# Engineering a helical minibinder against a Balneolaceae glyoxalase

Target, a glyoxalase from Balneolaceae (possibly one domain of the protein): MSVKRIVPNIESETPQKSIAFYEEFIGLKIAMDMDWIITFISERNPTSQISVIRHDGSDVPHPDVSIEVDNVDQMFAKAKKQNIKIVYPITDEPWGVRRFFVSDPNGKIINILSHLE

Starting minibinder, 93 residues: DPSSSIWSRFLRLSPRAQRALYAIKMELEEVYEEEGDEEDAADEILDIAREVLERRGLDEDESPDVIEFIEKLIEESGGSLLAVIFILDILLQ

In silico complex, binder last:
């Protein structure tokens, strides 16, 4: 079982206030800039990304971090055995991922997913 | 208007349309791998989307919804290939 990718999603009321930090200080490039989201990437390694997002206030949990793993079922069994707080049940989503959400010790919503073939 | 957010629009698409968006993202990623980013990619993105929809056999009612959604992404993102890929990546987590 291995982690394939980590996608951080930082919540902000004003994503544009993050530009100086991530572009000028960190040195990432803006890949996308919309009112509700800015995505920053490494030019050399474009899969290294951070999104700063304003959520829409719905009751659906929005993940703070998405972690793609090669075996989501193994992770789900492990989470149940260890009594990890599951906040979204394991689900095959119509767009082709199988995922569940947990709450980490800091109260952050972690999306654990694998792509279905 | 909250009902017009990109998230709300995505969630209102049919399951088949949502699955088609994933297939479209995969094709766009292949183009990105071969050609790199293109900052004015609207026509290429829409051509690819139409080709994927035809291959997957989406009906005449669902295909316009997917194309309209892609057009909205292009409009809001500024139309680069990489930007559209990343929006889809965020939605399809």
């Amino acid at each position: 079982m291995s982690v394939k990718r980590i996608v951080p999603n930082i919540e902000s009321e004003t994503p544009q206030k993050s530009i100086a930090f991530y572009e000028e200080f960190i040195g990432l490039k803006i890949a996308m800039d919309m009112d509700w989201i800015i995505t920053f990437i490494s030019e050399r390694n474009p899969t290294s990304q951070i999104s700063v997002i304003r959520h829409d206030g719905s009751d659906v949990p929005h993940p703070d971090v998405s972690i793609e793993v090669d075996n989501v079922d193994q992770m789900f069994a492990k989470a149940k055995k260890q009594n990890i707080k599951i906040v979204y049940p394991i689900t095959d989503e119509p767009w082709g991922v199988r995922r569940f959400f947990v709450s980490d010790p800091n109260g952050k919503i972690i999306n654990i997913l694998s792509h279905l073939e | 208007d909250p009902s017009s957010s990109i998230w709300s629009r995505f969630l209102r698409l049919s399951p088949r349309a949502q699955r088609a968006l994933y297939a479209i993202k995969m094709e766009l990623e292949e183009v990105y791998e071969e050609e790199g980013d293109e900052e004015d990619a609207a026509d290429e993105i829409l051509d690819i989307a139409r080709e994927v929809l035809e291959r997957r056999g989406l009906d005449e009612d669902e295909s316009p919804d997917v194309i309209e959604f892609i057009e909205k992404l292009i409009e809001e993102s500024g139309g680069s290939l990489l930007a559209v890929i990343f929006i889809l990546d965020i939605l399809l987590q």

The site lay across the target's β-strands and adjoining loops. The strands presented residues such as A31, M32, I37, T39 and I53, while the loops carried M34, W36, D56, P94 and W95. All structures and binding effects were computed with a model, not measured.

Each variant was made from the best design so far, called the parent, and compared with it. The starting design had no reliably modelled position on the target.

## 1. F86L

The replacement F86L, in binder helix 5, left predicted binding about the same. Exchanging the aromatic ring for a smaller aliphatic side chain did not give the binder a settled position, so no contacts could be compared. The starting design remained the parent.

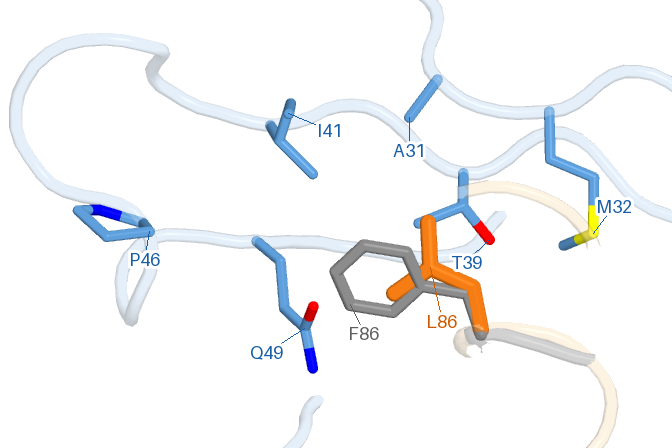
Binder F86L is shown with target A31, M32, T39 and I41, with the old side chain gray, the new one orange and the target's residues blue. Here and below, any dashes link polar atoms that lie close in one sampled model; a bond that most other predictions lack is treated as absent in the text.

## 2. I90L

Against the parent, I90L was predicted to make neither a better nor a poorer binder. Leucine changed the branching of this helix 5 side chain but kept its size and hydrophobic character. The binder's placement stayed uncertain, and the replacement was not kept.

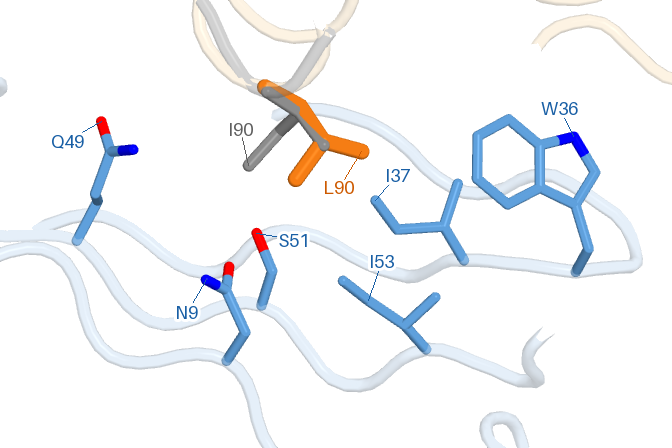
Binder I90L is shown with target W36, I37 and I53.

## 3. I90Y

In terms of predicted binding, I90Y was a large improvement over the parent. The binder now took a defined position, with Y90 lying against target W36, I37 and I53. Tyrosine reaches farther than isoleucine or leucine and offers a broad, flat face, which probably let it cover this hydrophobic patch where they could not. This variant became the parent.

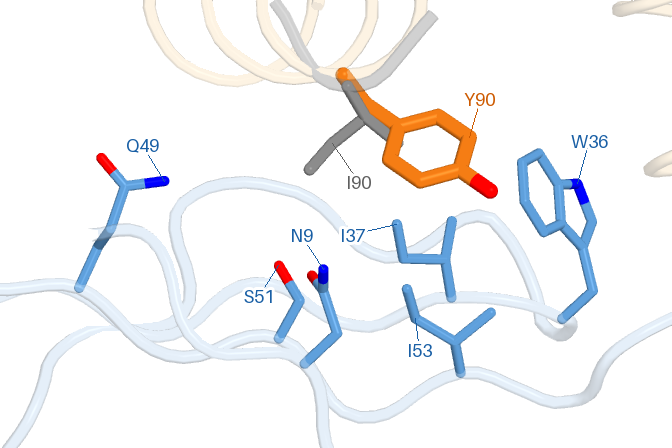
Binder I90Y is shown with target W36, I37 and I53.

## 4. Q18F

The replacement Q18F was predicted to destabilize the complex severely. In binder helix 2, Q18 had rested against target W95 and formed a hydrogen bond to its backbone. With phenylalanine, the binder could no longer be placed reliably. The rigid ring cannot make that bond and may have been too bulky beside the loop. Q18 was retained.

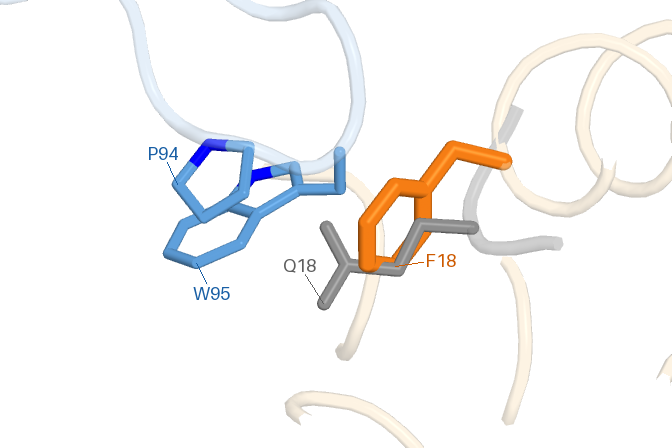
Binder Q18F is shown with target P94 and W95.

## 5. Y22R

Compared with the parent, Y22R was predicted to make a better binder. This helix 2 position lay against target H115 both before and after, so the contacts did not explain the gain. Arginine's flexible chain and hydrogen-bonding tip may suit a polar histidine better than a tyrosine ring does. R22 was carried forward.

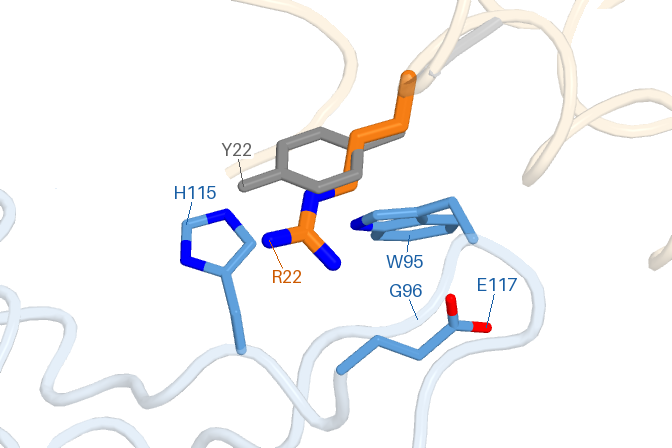
Binder Y22R is shown with target W95, G96, H115 and E117.

## 6. Q18L+F86H

For predicted binding, Q18L+F86H was an improvement over the parent. Binder L18 gave up glutamine's hydrogen bond but packed against target P94 as well as W95, both good partners for a nonpolar side chain. Binder H86 kept phenylalanine's contacts with target A31, M32 and T39, while losing I41 and Q49.

Elsewhere, binder S77 gained target M34, binder R19 and L82 lost target W95 and K29, respectively, and the backbone hydrogen bond between binder L92 and target W95 disappeared. Neither replacement could be credited alone, and both entered the parent.

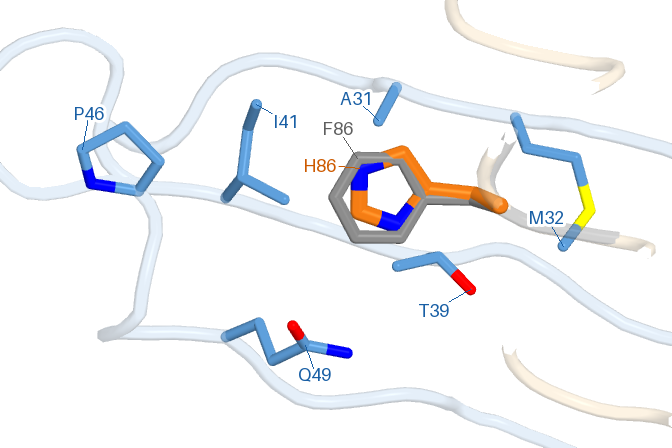
Binder F86H is shown with target A31, M32, T39, I41 and Q49.

## 7. S4G+I6L

The pair S4G+I6L left the predicted stability of the complex essentially unchanged. In binder helix 1, S4 had lacked a consistent contact, and G4 only grazed target D56. Binder L6, like the isoleucine before it, brushed target M34 and W36. Such marginal contacts probably contributed little, and neither replacement was kept.

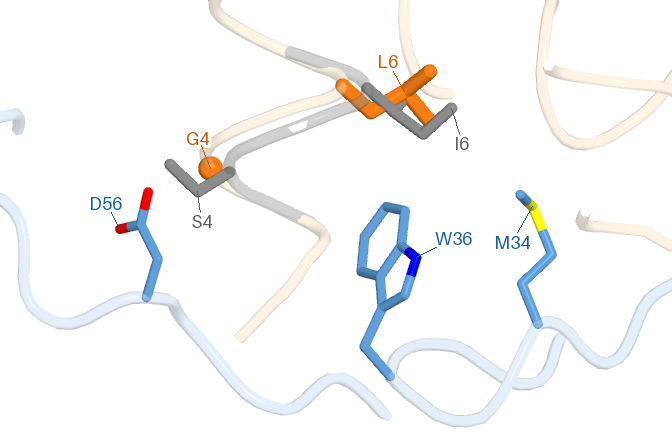
Binder S4G and I6L are shown with target M34, W36 and D56.

## 8. L82I

Against the parent, L82I was predicted to make a much poorer binder. Both side chains touched target A31, but the neighboring binder residue, A83, lost its backbone-to-backbone hydrogen bond with A31. Binder S77 also lost target M34, and binder W7 lost target W95. Isoleucine branches close to the backbone, which may have shifted the start of helix 5 away from the target strand. L82 stayed.

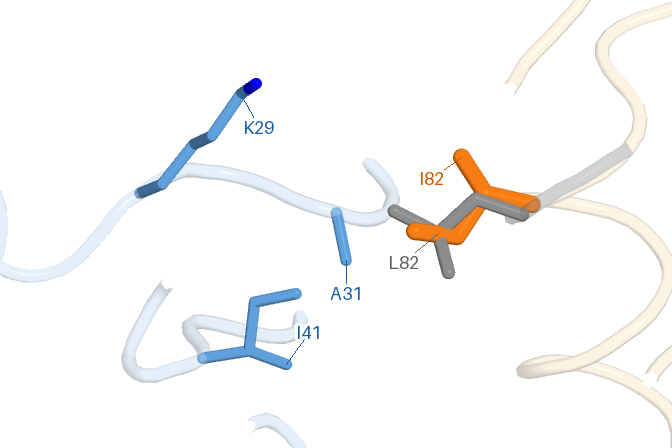
Binder L82I is shown with target K29, A31 and I41.

## 9. S3R

In predicted binding, S3R was neither a gain nor a loss. Binder S3, in helix 1, had made no persistent contact. Arginine reached target W36, H55 and D56 and formed a hydrogen bond to the backbone of target R54. It also brought its positive charge close to that of R54, which may have offset the new contacts. The parent was unchanged.

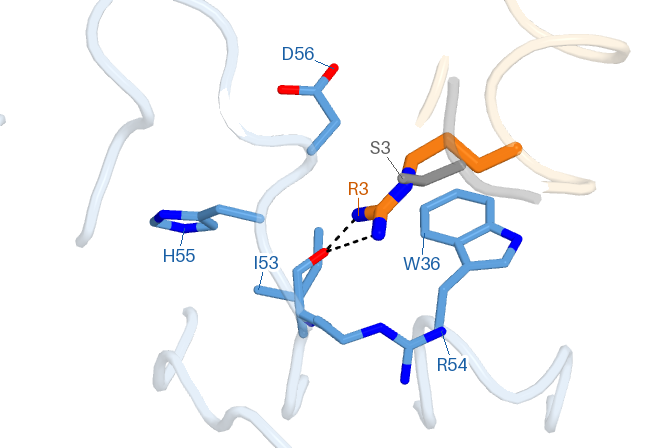
Binder S3R is shown with target W36, R54, H55 and D56.

## 10. S4A

The replacement S4A had no appreciable effect on the modelled stability of the complex. Alanine, like glycine earlier, only skimmed target D56. Binder D1 came near the like charge of D56, and binder W7 lost target W95. Position 4 seemed indifferent among these small side chains, and serine was retained.

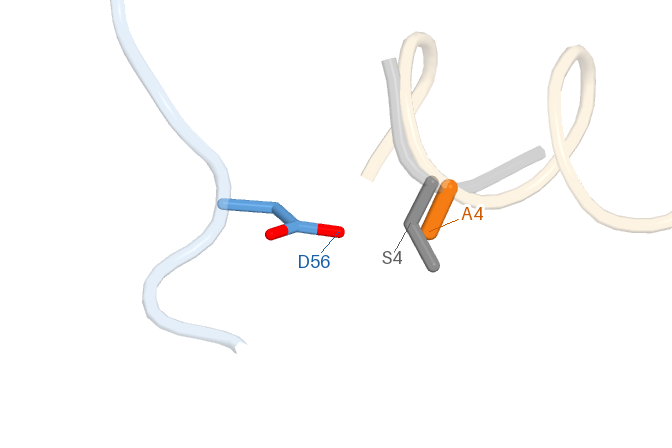
Binder S4A is shown with target D56.

## 11. L18K

Relative to the parent, L18K was predicted to make a poorer binder. Lysine still lay against target P94 and W95, but binder R22 lost both its packing and a hydrogen bond with target H115. Binder W7 moved from target W95 to H62 and the backbone of V60, while binder I6 settled against target W36. A charged group beside the nonpolar loop residues may have disturbed the seating of helix 2. Leucine was kept.

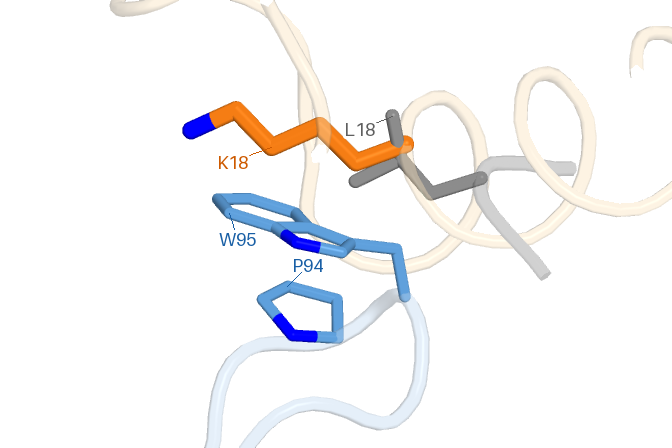
Binder L18K is shown with target P94 and W95.

## 12. H86S+L92V

In terms of predicted binding, H86S+L92V was a large step backward. Binder S86 packed against target T39 and hydrogen-bonded to it, but no longer reached A31 or M32. Binder V92 kept its contact with target W95 and gained a backbone hydrogen bond to it.

Binder I87 and W7 lost target W36 and W95, respectively, while binder R19 and Y32 gained target W95 and P46. Binder K25 approached the like charge of target R5. Losing the ring at position 86 was a plausible cause, but the two helix 5 replacements were not tested separately. Both were discarded.

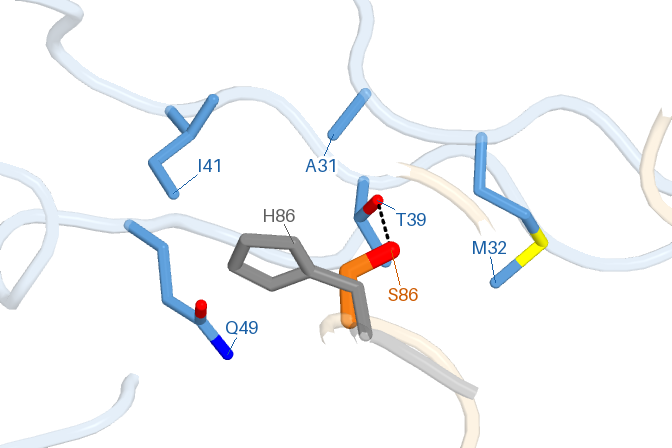
Binder H86S is shown with target A31, M32 and T39.

## 13. P2S+H86F

The pair P2S+H86F was predicted to leave the complex about as stable as before. Binder S2 brushed target W36 and D56, where proline had made no lasting contact. Binder F86 added target I41 to histidine's contacts with A31, M32 and T39. Binder S4 and L92 gained hydrogen bonds to target D56 and W95, respectively, and binder W7 lost W95.

Either ring therefore seemed acceptable at position 86, although P2S could have masked a difference. The parent was retained.

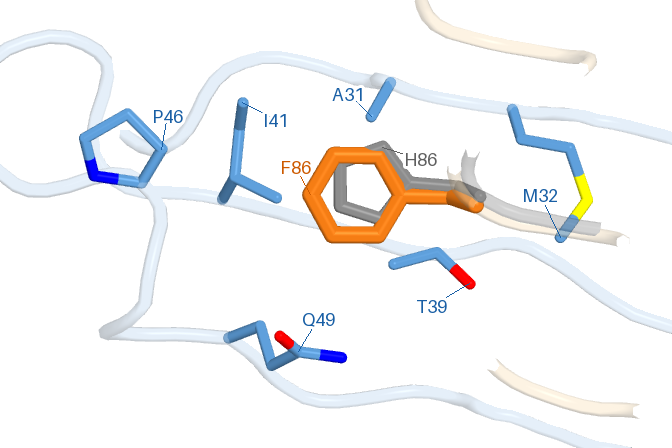
Binder H86F is shown with target A31, M32, T39 and I41.

## 14. E76R

Against the parent, E76R was predicted to weaken the binder's hold. In binder helix 4, E76 had lightly touched target D33 and M34. Arginine packed against M34 but made no salt bridge to D33. Binder S77 lost M34, and binder P15 lost target P94. The longer side chain may have displaced its neighbor and tilted the binder. E76 stayed.

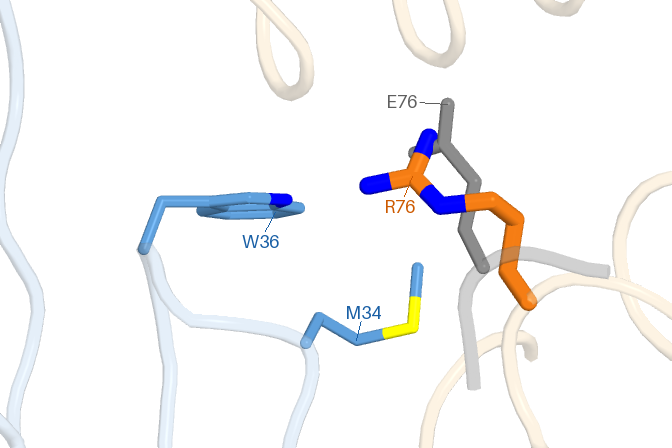
Binder E76R is shown with target M34 and W36.

## 15. F10L

For predicted binding, F10L was a major step backward. Binder F10, in helix 1, had packed against target W95, whereas leucine made no sustained contact with the target. The smaller side chain probably lacked the reach and flat aromatic surface needed to meet the indole ring. F10 was retained.

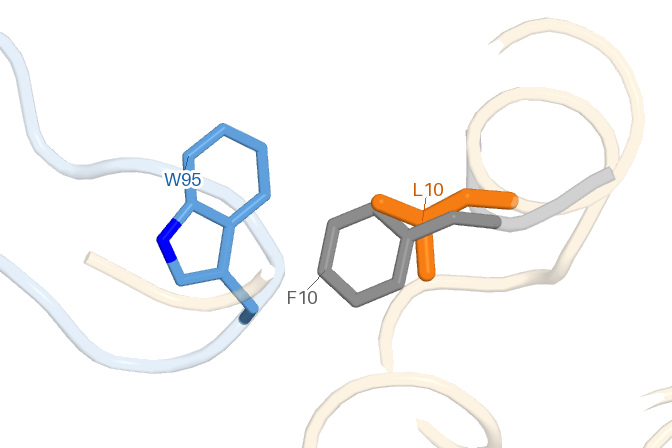
Binder F10L is shown with target W95.

## 16. W7K

The replacement W7K was predicted to stabilize the complex. Binder W7, in helix 1, had lain against target W95, while lysine had no regular partner on the target. The contacts did not explain the gain, although removing a bulky ring may have eased crowding around W95. The result suggested that losing the W7 contact had not been what hurt earlier variants. K7 was kept.

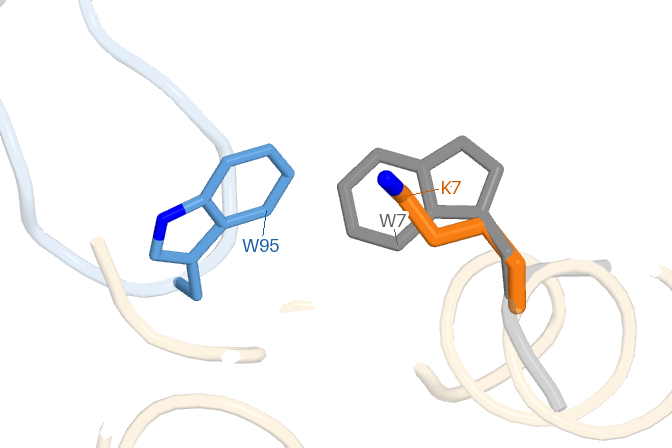
Binder W7K is shown with target W95.

## The final design and what the target favors

The best design combined W7K+Q18L+Y22R+F86H+I90Y. It had a confidently modelled interface and was predicted to bind far better than the starting design.

Final sequence: DPSSSIKSRFLRLSPRALRALRAIKMELEEVYEEEGDEEDAADEILDIAREVLERRGLDEDESPDVIEFIEKLIEESGGSLLAVIHILDYLLQ

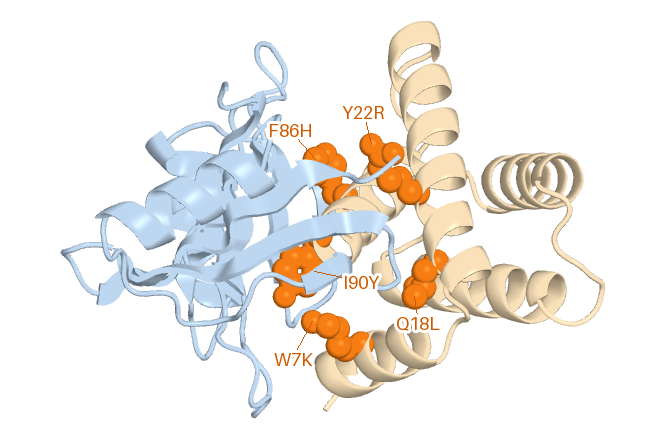
The whole final complex is shown with the target pale blue, the binder pale orange and the side chains that differ from the start as orange spheres.

Along the target's strands, the predictions favored large side chains on binder helix 5. Position 90 called for tyrosine against target W36, I37 and I53, where isoleucine and leucine gave no settled complex. Position 86 appeared to suit a ring, histidine or phenylalanine, over target A31, M32 and T39. Position 82 favored leucine, which preserved the backbone hydrogen bond between binder A83 and target A31.

Around target P94 and W95, the predictions favored an aromatic residue at binder position 10 and a medium-sized, uncharged one at 18. Arginine at binder position 22 suited target H115, forming a hydrogen bond to it in the final model. That model also had a salt bridge from binder D89 to target R5 and a hydrogen bond from binder Q93 to target S66, neither tested by replacement.

The predictions argued against β-branching at binder position 82, a smaller side chain at 10, phenylalanine or lysine at 18, arginine at 76, and the pair H86S+L92V. Extra contacts from the binder's N-terminus brought no predicted benefit, and position 7 fared better as a lysine with no steady contact than as a tryptophan touching the target.